# A helical minibinder against a flavodoxin family protein

A surface built from two helices and their adjoining loops poses a mixed chemical problem. Small nonpolar side chains, exposed backbone and tyrosine rings lie among charged groups, so a binder has to cover the nonpolar parts without stranding polar atoms away from water. The target here is a flavodoxin family protein from an uncultured Eubacterium species, and the binder has 92 residues. All structures are computed, and every effect on binding is inferred from those models rather than measured.

Target sequence: MLTCAIVYATPHTNARRLAETMYAVLGPQQCIYMGMMDDQCLLADVIFWGGNTDTVTPEIEEFLEKIKDKIVIPFGDMCKGGAKDLYAIGDYASRVMENIDKKLREMELEKERNRVEKNEQ

Starting binder: MLEELKEEIEKILDMDASEAVKALLKILERVQKRKDKKITRSELQEIIKIAIAAVDENNEESKKAKKIAMDLLKKSGDEKQIEIVSKILSNN

Computed backbone of the complex, before any changes:
Amino acid sequence: MLTCAIVYATPHTNARRLAETMYAVLGPQQCIYMGMMDDQCLLADVIFWGGNTDTVTPEIEEFLEKIKDKIVIPFGDMCKGGAKDLYAIGDYASRVMENIDKKLREMELEKERNRVEKNEQ
Amino acid sequence: MLEELKEEIEKILDMDASEAVKALLKILERVQKRKDKKITRSELQEIIKIAIAAVDENNEESKKAKKIAMDLLKKSGDEKQIEIVSKILSNN
């Protein structure tokens, strides 16, 4: 099963509220880590990144270097509170995970088809 | 079943807020009454999204919807997930 980590840069920002909403929808089997920047997130297949693009500290730069080869999905600049906004955040998280999982399965099926075709010729 | 659930939810989200909550409650009651089927993880995700969407309403239908969603979550969810959803639903 495709897994994710949800990471926020500071504990007292809107990103933590969004992270908690995404975690509530995805659940602990799919979301194996939620919290501050930490090496535990490297175990996940997908990283939801809660820092915004306008603020980058040396600590953030170091973390972003560690995850640069992972599938990284930024969410820190997404919409603010309210129930419809929270629905949209949760729906976004579940759709992103479904889409990535579907894409990876399609890539595996294409590789299998190409291998079989070569063996028959 | 998941496709039927998503289609019903899309129609309901276009309604007025008070009518939407009544319709969502009927969906949750129907899901709760299905004793012969286990709720999948994807279906639980949709149920939680519904509960979150209803959080701003302070009427009897909203209270019932939140309760049914929590009952379904307790049967199918993890303790950490239950704790966080409870926090979100009570912060209204």

Each trial makes replacements in the parent sequence, meaning the best binder up to that point.

## Helix 3 and its neighbors

Trial 1 is Q45D/E46V. In the binder, Q45 rests on target V25 and hydrogen-bonds to target Q30, while E46 sits near the like charge of target D91. The pair is predicted to destabilize the complex severely, and no reliable binding arrangement emerges. A short, charged aspartate may suit V25 poorly, though the valine could also be responsible.

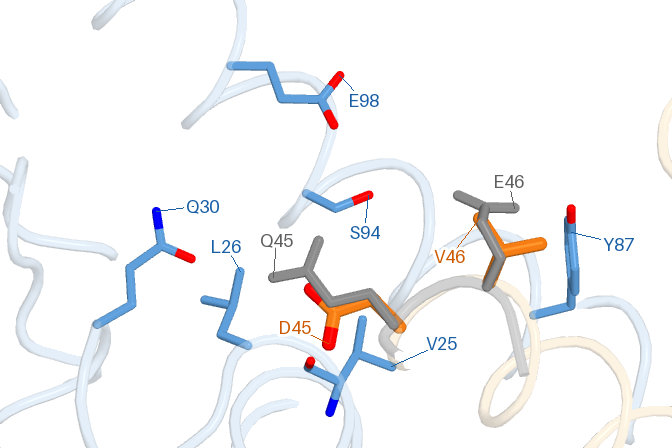
Q45D/E46V overlaid on the parent pose near target V25, Q30 and Y87, with old side chains gray, new ones orange and target residues blue. These views use one predicted model apiece and draw its polar contacts as dashes; only those that persist from model to model count as bonds in the text.

Trial 2 makes Q45G/K49A/I52Y/A53K. Besides Q45, this alters binder K49, which lies across target V25 and Y87, pairs with D91 and hydrogen-bonds to S94. Binder I52 and A53 touch target L86 and Y87, respectively. Predicted affinity is far lower, with no dependable pose. Stripping two long side chains while enlarging two others probably spoils the fit of the helix.

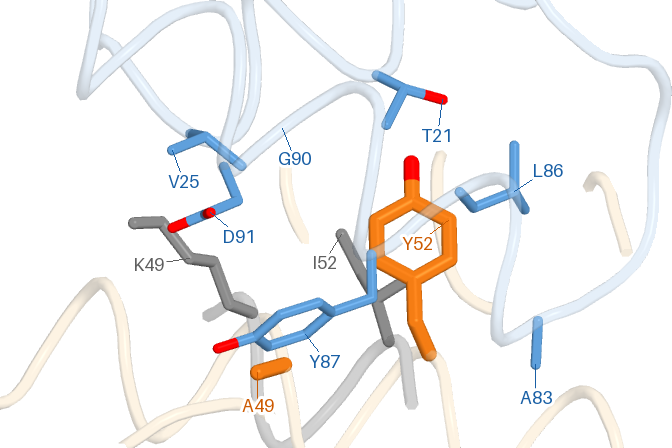
I52Y and K49A overlaid on the parent pose near target V25, L86, Y87 and D91.

In trial 3, K6Y/I52W/D56Y/D78W replaces binder residues that form a salt bridge to target E98, pack against L86, hydrogen-bond to the A83 backbone and touch P28, in that order. The variant comes out far behind in the prediction and cannot be placed with confidence. Four new aromatic rings may be too much bulk.

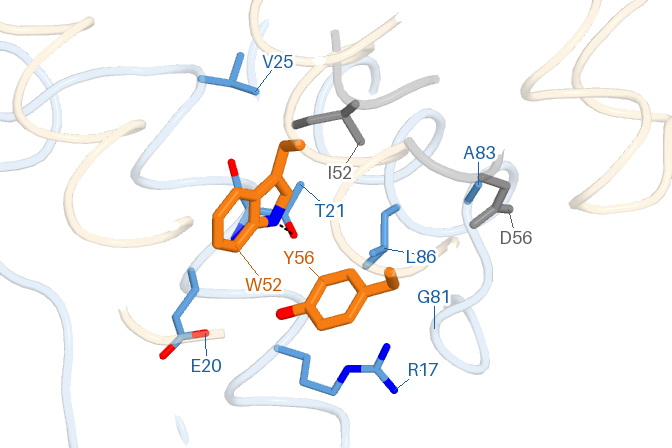
I52W and D56Y near target T21, A83 and L86.

Trial 4 tests I48Y alone, where the isoleucine covers target A24 and V25. This is predicted to destabilize the complex strongly, leaving its geometry uncertain. The likely reason is that a long phenol ring cannot fit where a compact aliphatic group meets the target helix.

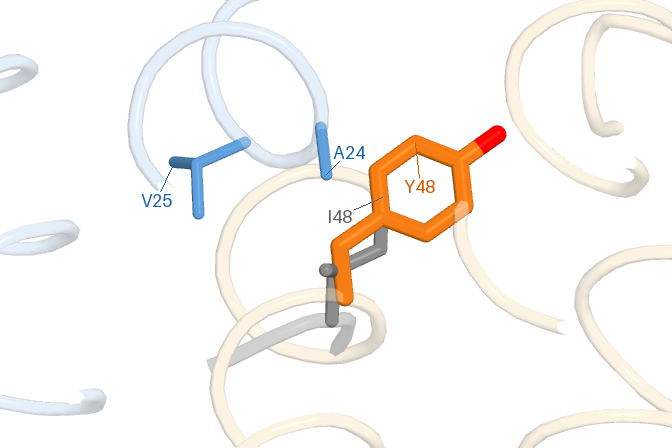
I48Y beside target A24 and V25.

## Helix 5 and the contacts around target Y87

Trial 5 is Q81H. The binder glutamine touches target A24 and hydrogen-bonds to its backbone. Predicted affinity is higher, and the variant becomes the parent sequence. Histidine keeps the hydrogen bond and packs against target G27 and P28. Binder K80 and I84 also reach P28, although the I48 contact with target A24 and the D78 contact with P28 lapse. A flat ring that can hydrogen-bond seems well suited to this loop.

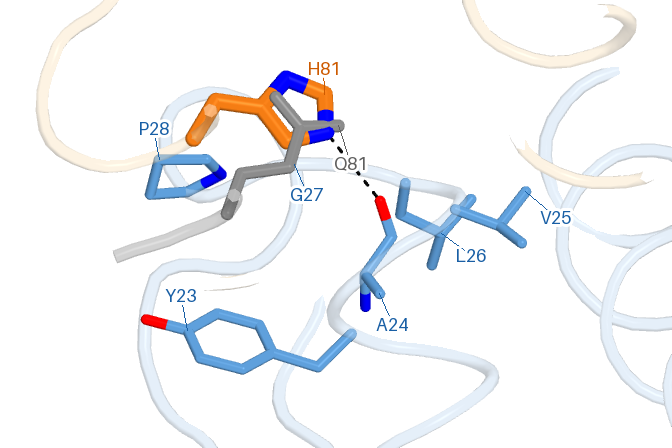
Q81H with target A24, G27 and P28.

Trial 6 combines A20G/K49R. Binder A20 has no persistent target contact, while K49 spans target V25, Y87, G90, D91 and S94. The pair comes out ahead in the prediction and is carried forward. Arginine keeps all the lysine's contacts, and G20 stays off the target. Binder K6 switches its salt bridge from target E98 to D91, and binder L13 and D14 engage target K84. These shifts may explain the gain, but neither replacement is isolated.

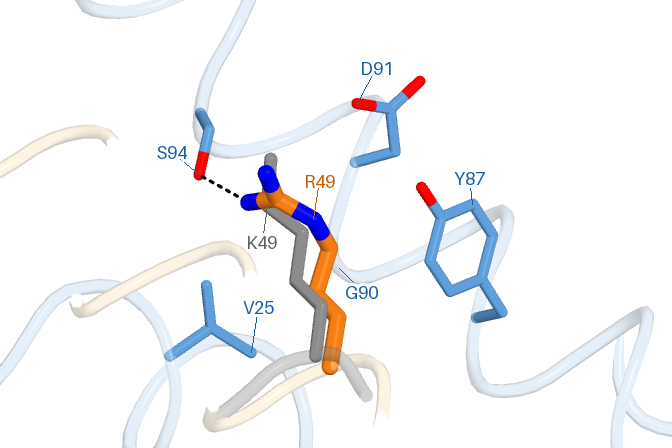
K49R among target V25, Y87, D91 and S94.

Trial 7 introduces I9T/E10K/V55S/I84F. In the parent, I9 touches target Y87, I84 touches target Y23, A24 and P28, and E10 and V55 make no lasting contact. The set is predicted to stabilize the complex and joins the parent sequence. Binder F84 covers target E20, Y23, A24 and M34. T9 and K10 both touch target Y87, with K10 near the like charge of target R95, and S55 remains free. Binder R49 loses its salt bridge to target D91. Broader packing by phenylalanine is a plausible contributor, but the credit belongs to the group.

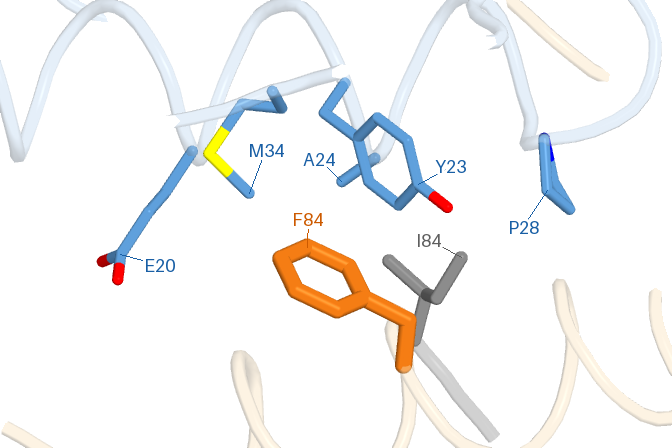
I84F with target E20, Y23, A24 and M34.

## Both ends of the interface

Trial 8 is D56W/K80W, at binder residues that now touch target A83 and P28, respectively. Predicted affinity falls sharply. W56 reaches target G82 and A83, and W80 spreads over target Y23, A24 and P28. However, binder K6 loses its salt bridge to target D91, and binder S42 its hydrogen bond to target E98. The large rings may gain local contact by shifting the rest of the binder.

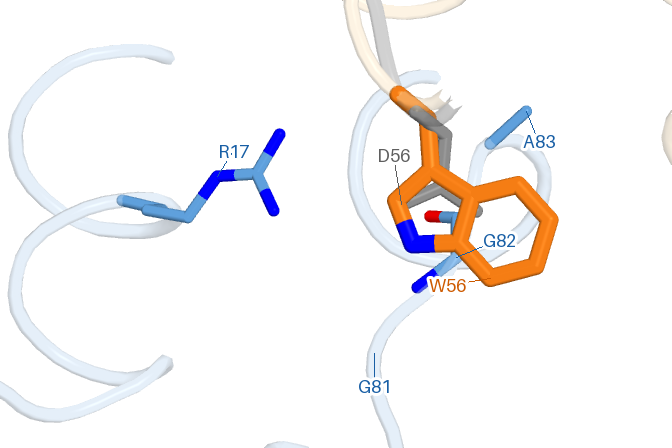
D56W near target G82 and A83, with the old binder overlaid on the new pose.

Trial 9 makes Q45M/E46L/A53V/I88V. Here binder Q45 touches target V25 and hydrogen-bonds to S94, and E46 packs on and hydrogen-bonds to target Y87. Binder A53 grazes target A83 and Y87, and I88 touches target E20. The variant comes out far behind in the prediction, without a trustworthy pose. Methionine and leucine cannot reproduce those hydrogen bonds, which is one possible cause.

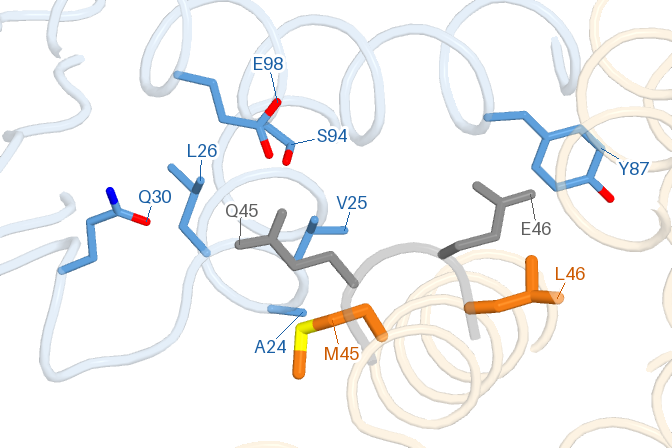
Q45M/E46L near target V25, Y87 and S94.

Trial 10 tests R41F/I52V/D56Y/K80R. Binder R41 hydrogen-bonds to target Q30 and the L26 backbone, I52 packs against target T21 and L86, and D56 and K80 touch target A83 and P28. The prediction is for a greatly destabilized complex. F41 only brushes target V25 and L26, V52 loses T21, and binder S42 releases target E98. Y56 adds target G82 and R80 keeps P28, apparently too little to compensate.

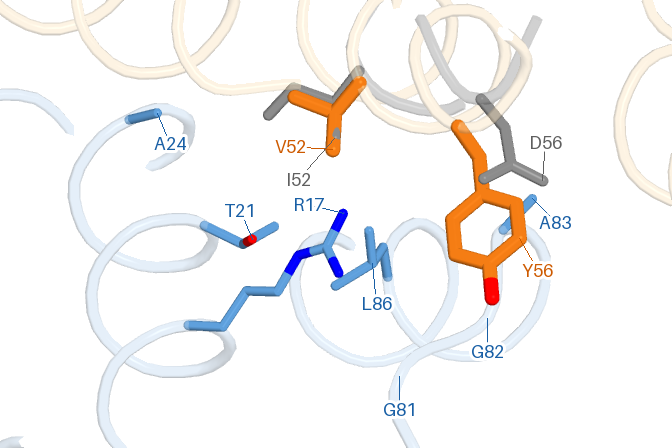
I52V and D56Y near target T21, G82, A83 and L86.

## A binder loop and the patch around target A83

Trial 11 is R34E, in a binder loop with no regular target contact. Predicted affinity is essentially unchanged, and the parent is retained. E34 also stays clear of the target, which probably explains why reversing the charge matters so little.

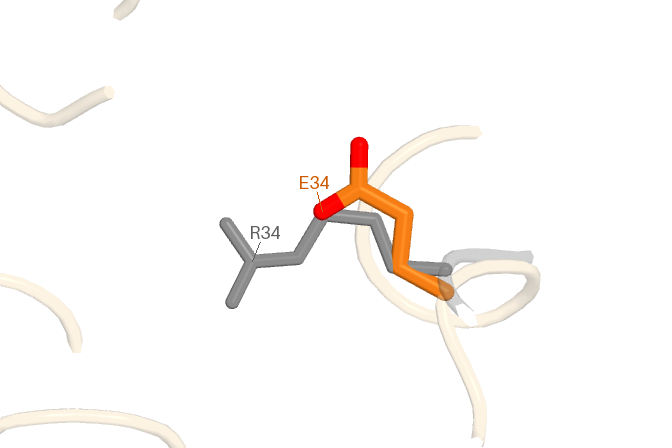
R34E, with no target residue close enough to be drawn.

Trial 12 applies D56L to the aspartate resting on target A83. It is predicted to stabilize the complex, and the parent sequence takes the leucine. L56 packs against target G82, A83 and L86. A moderate aliphatic group likely suits this nonpolar patch better than a carboxylate. The earlier tyrosine and tryptophan variants gain no L86 contact where a pose is available, but all carry other replacements.

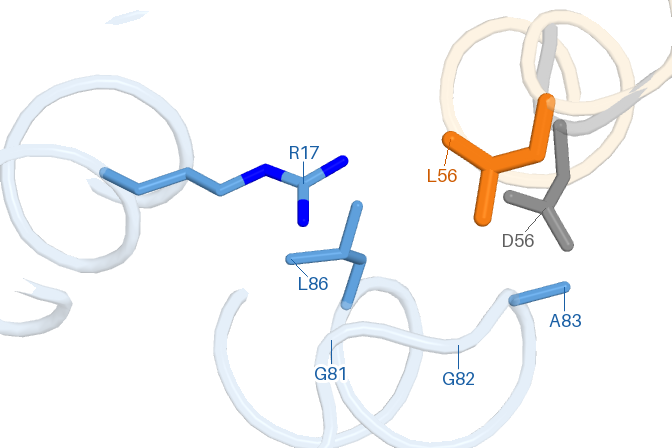
D56L against target G82, A83 and L86.

Trial 13 is A53N, where the binder alanine now packs against target A83. The variant comes out behind in the prediction. N53 hydrogen-bonds to the A83 backbone, but binder I52 loses target T21, L56 loses G82 and R41 loses Q30. The larger side chain may nudge helix 3 out of position.

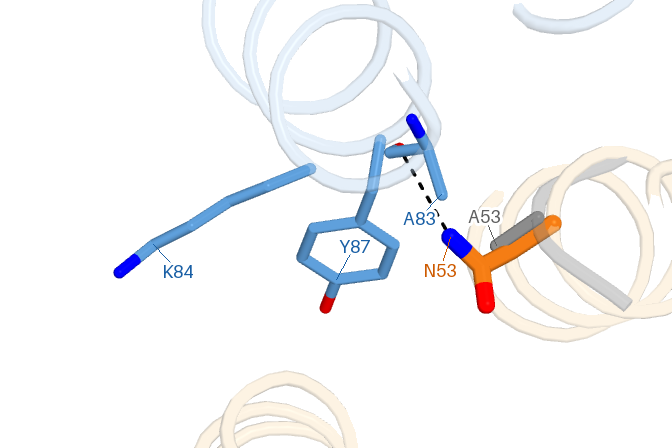
A53N near target A83, K84 and Y87.

Trial 14 replaces the same alanine, and its contact with target A83, through A53G. Predicted affinity is much lower. Glycine scarcely reaches A83, binder I48 loses target A24, and binder K6 moves from target D91 to E98. Removing the methyl group probably costs both packing and helix stability.

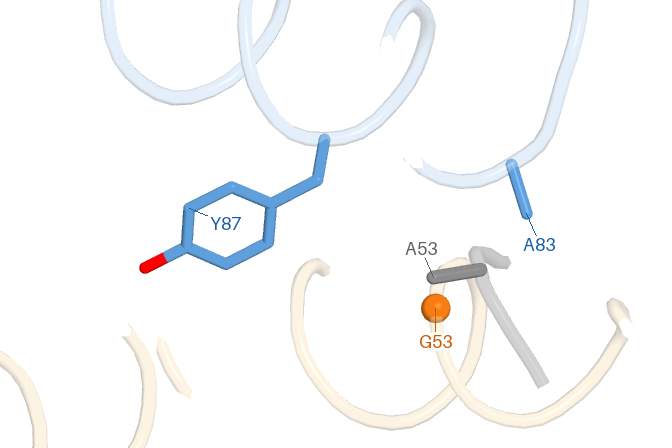
A53G near target A83 and Y87.

## Helix 1 and the start of helix 3

Trial 15 is L13R. The leucine lies against target A83, K84 and Y87. The replacement is predicted to destabilize the complex. R13 forms a salt bridge with target D85 but gives up that packing, and binder D14 loses its bridge to target K84. An exposed ion pair seems a poor trade for nonpolar contact.

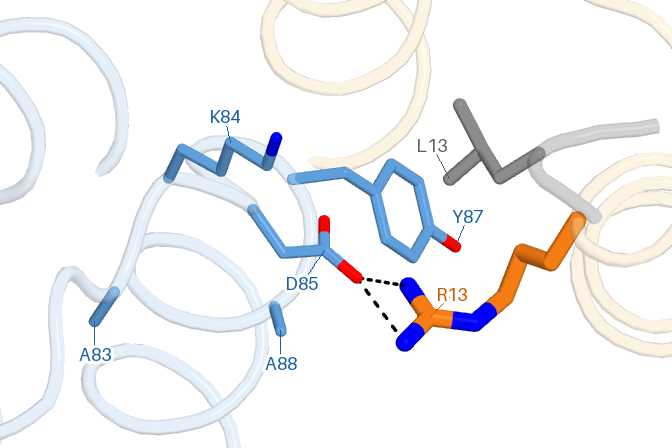
L13R near target A83, K84, D85 and Y87.

Trial 16, R41E, changes the arginine that hydrogen-bonds to target Q30. It comes out far behind in the prediction. E41 makes no stable target contact, and neighboring binder S42 loses its hydrogen bond to target E98. As with the phenylalanine variant, the loss of a long hydrogen-bond donor may loosen this end of the helix.

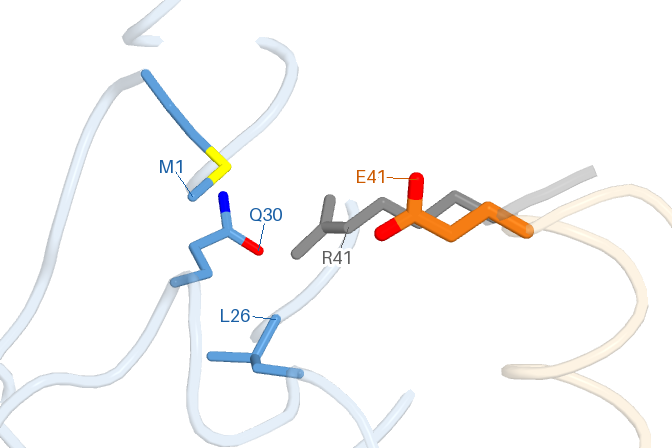
R41E near target M1, L26 and Q30.

## What the target wants from a binder

The best design is that of trial 12, carrying I9T/E10K/A20G/K49R/V55S/D56L/Q81H/I84F. It has a confidently modelled interface and comes out far ahead of the starting binder in the prediction.

Final binder: MLEELKEETKKILDMDASEGVKALLKILERVQKRKDKKITRSELQEIIRIAIAASLENNEESKKAKKIAMDLLKKSGDEKHIEFVSKILSNN

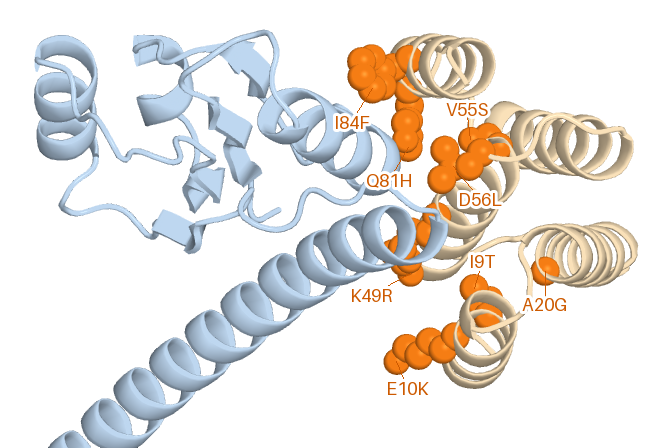
The final complex, with the target pale blue, the binder pale orange and side chains that differ from the start as orange spheres.

The predictions favor a closely fitted nonpolar face on binder helix 3: isoleucine at 48 against target A24 and V25, alanine at 53 against A83, and leucine at 56 over G82, A83 and L86. Binder L13 completes this patch. On helix 5, they favor histidine at 81, which joins a backbone hydrogen bond to packing on target G27 and P28. Binder I52, R49 and F84 also carry the modelled interface, though none is tested alone.

At the polar edge, the models favor arginine at binder position 41, facing target Q30. Binder Q45 and E46 hydrogen-bond to target S94 and Y87 and appear worth keeping, on evidence from combined replacements only. The predictions argue against tyrosine at 48, glycine or asparagine at 53, arginine at 13, glutamate at 41, and adding several large aromatic rings at once.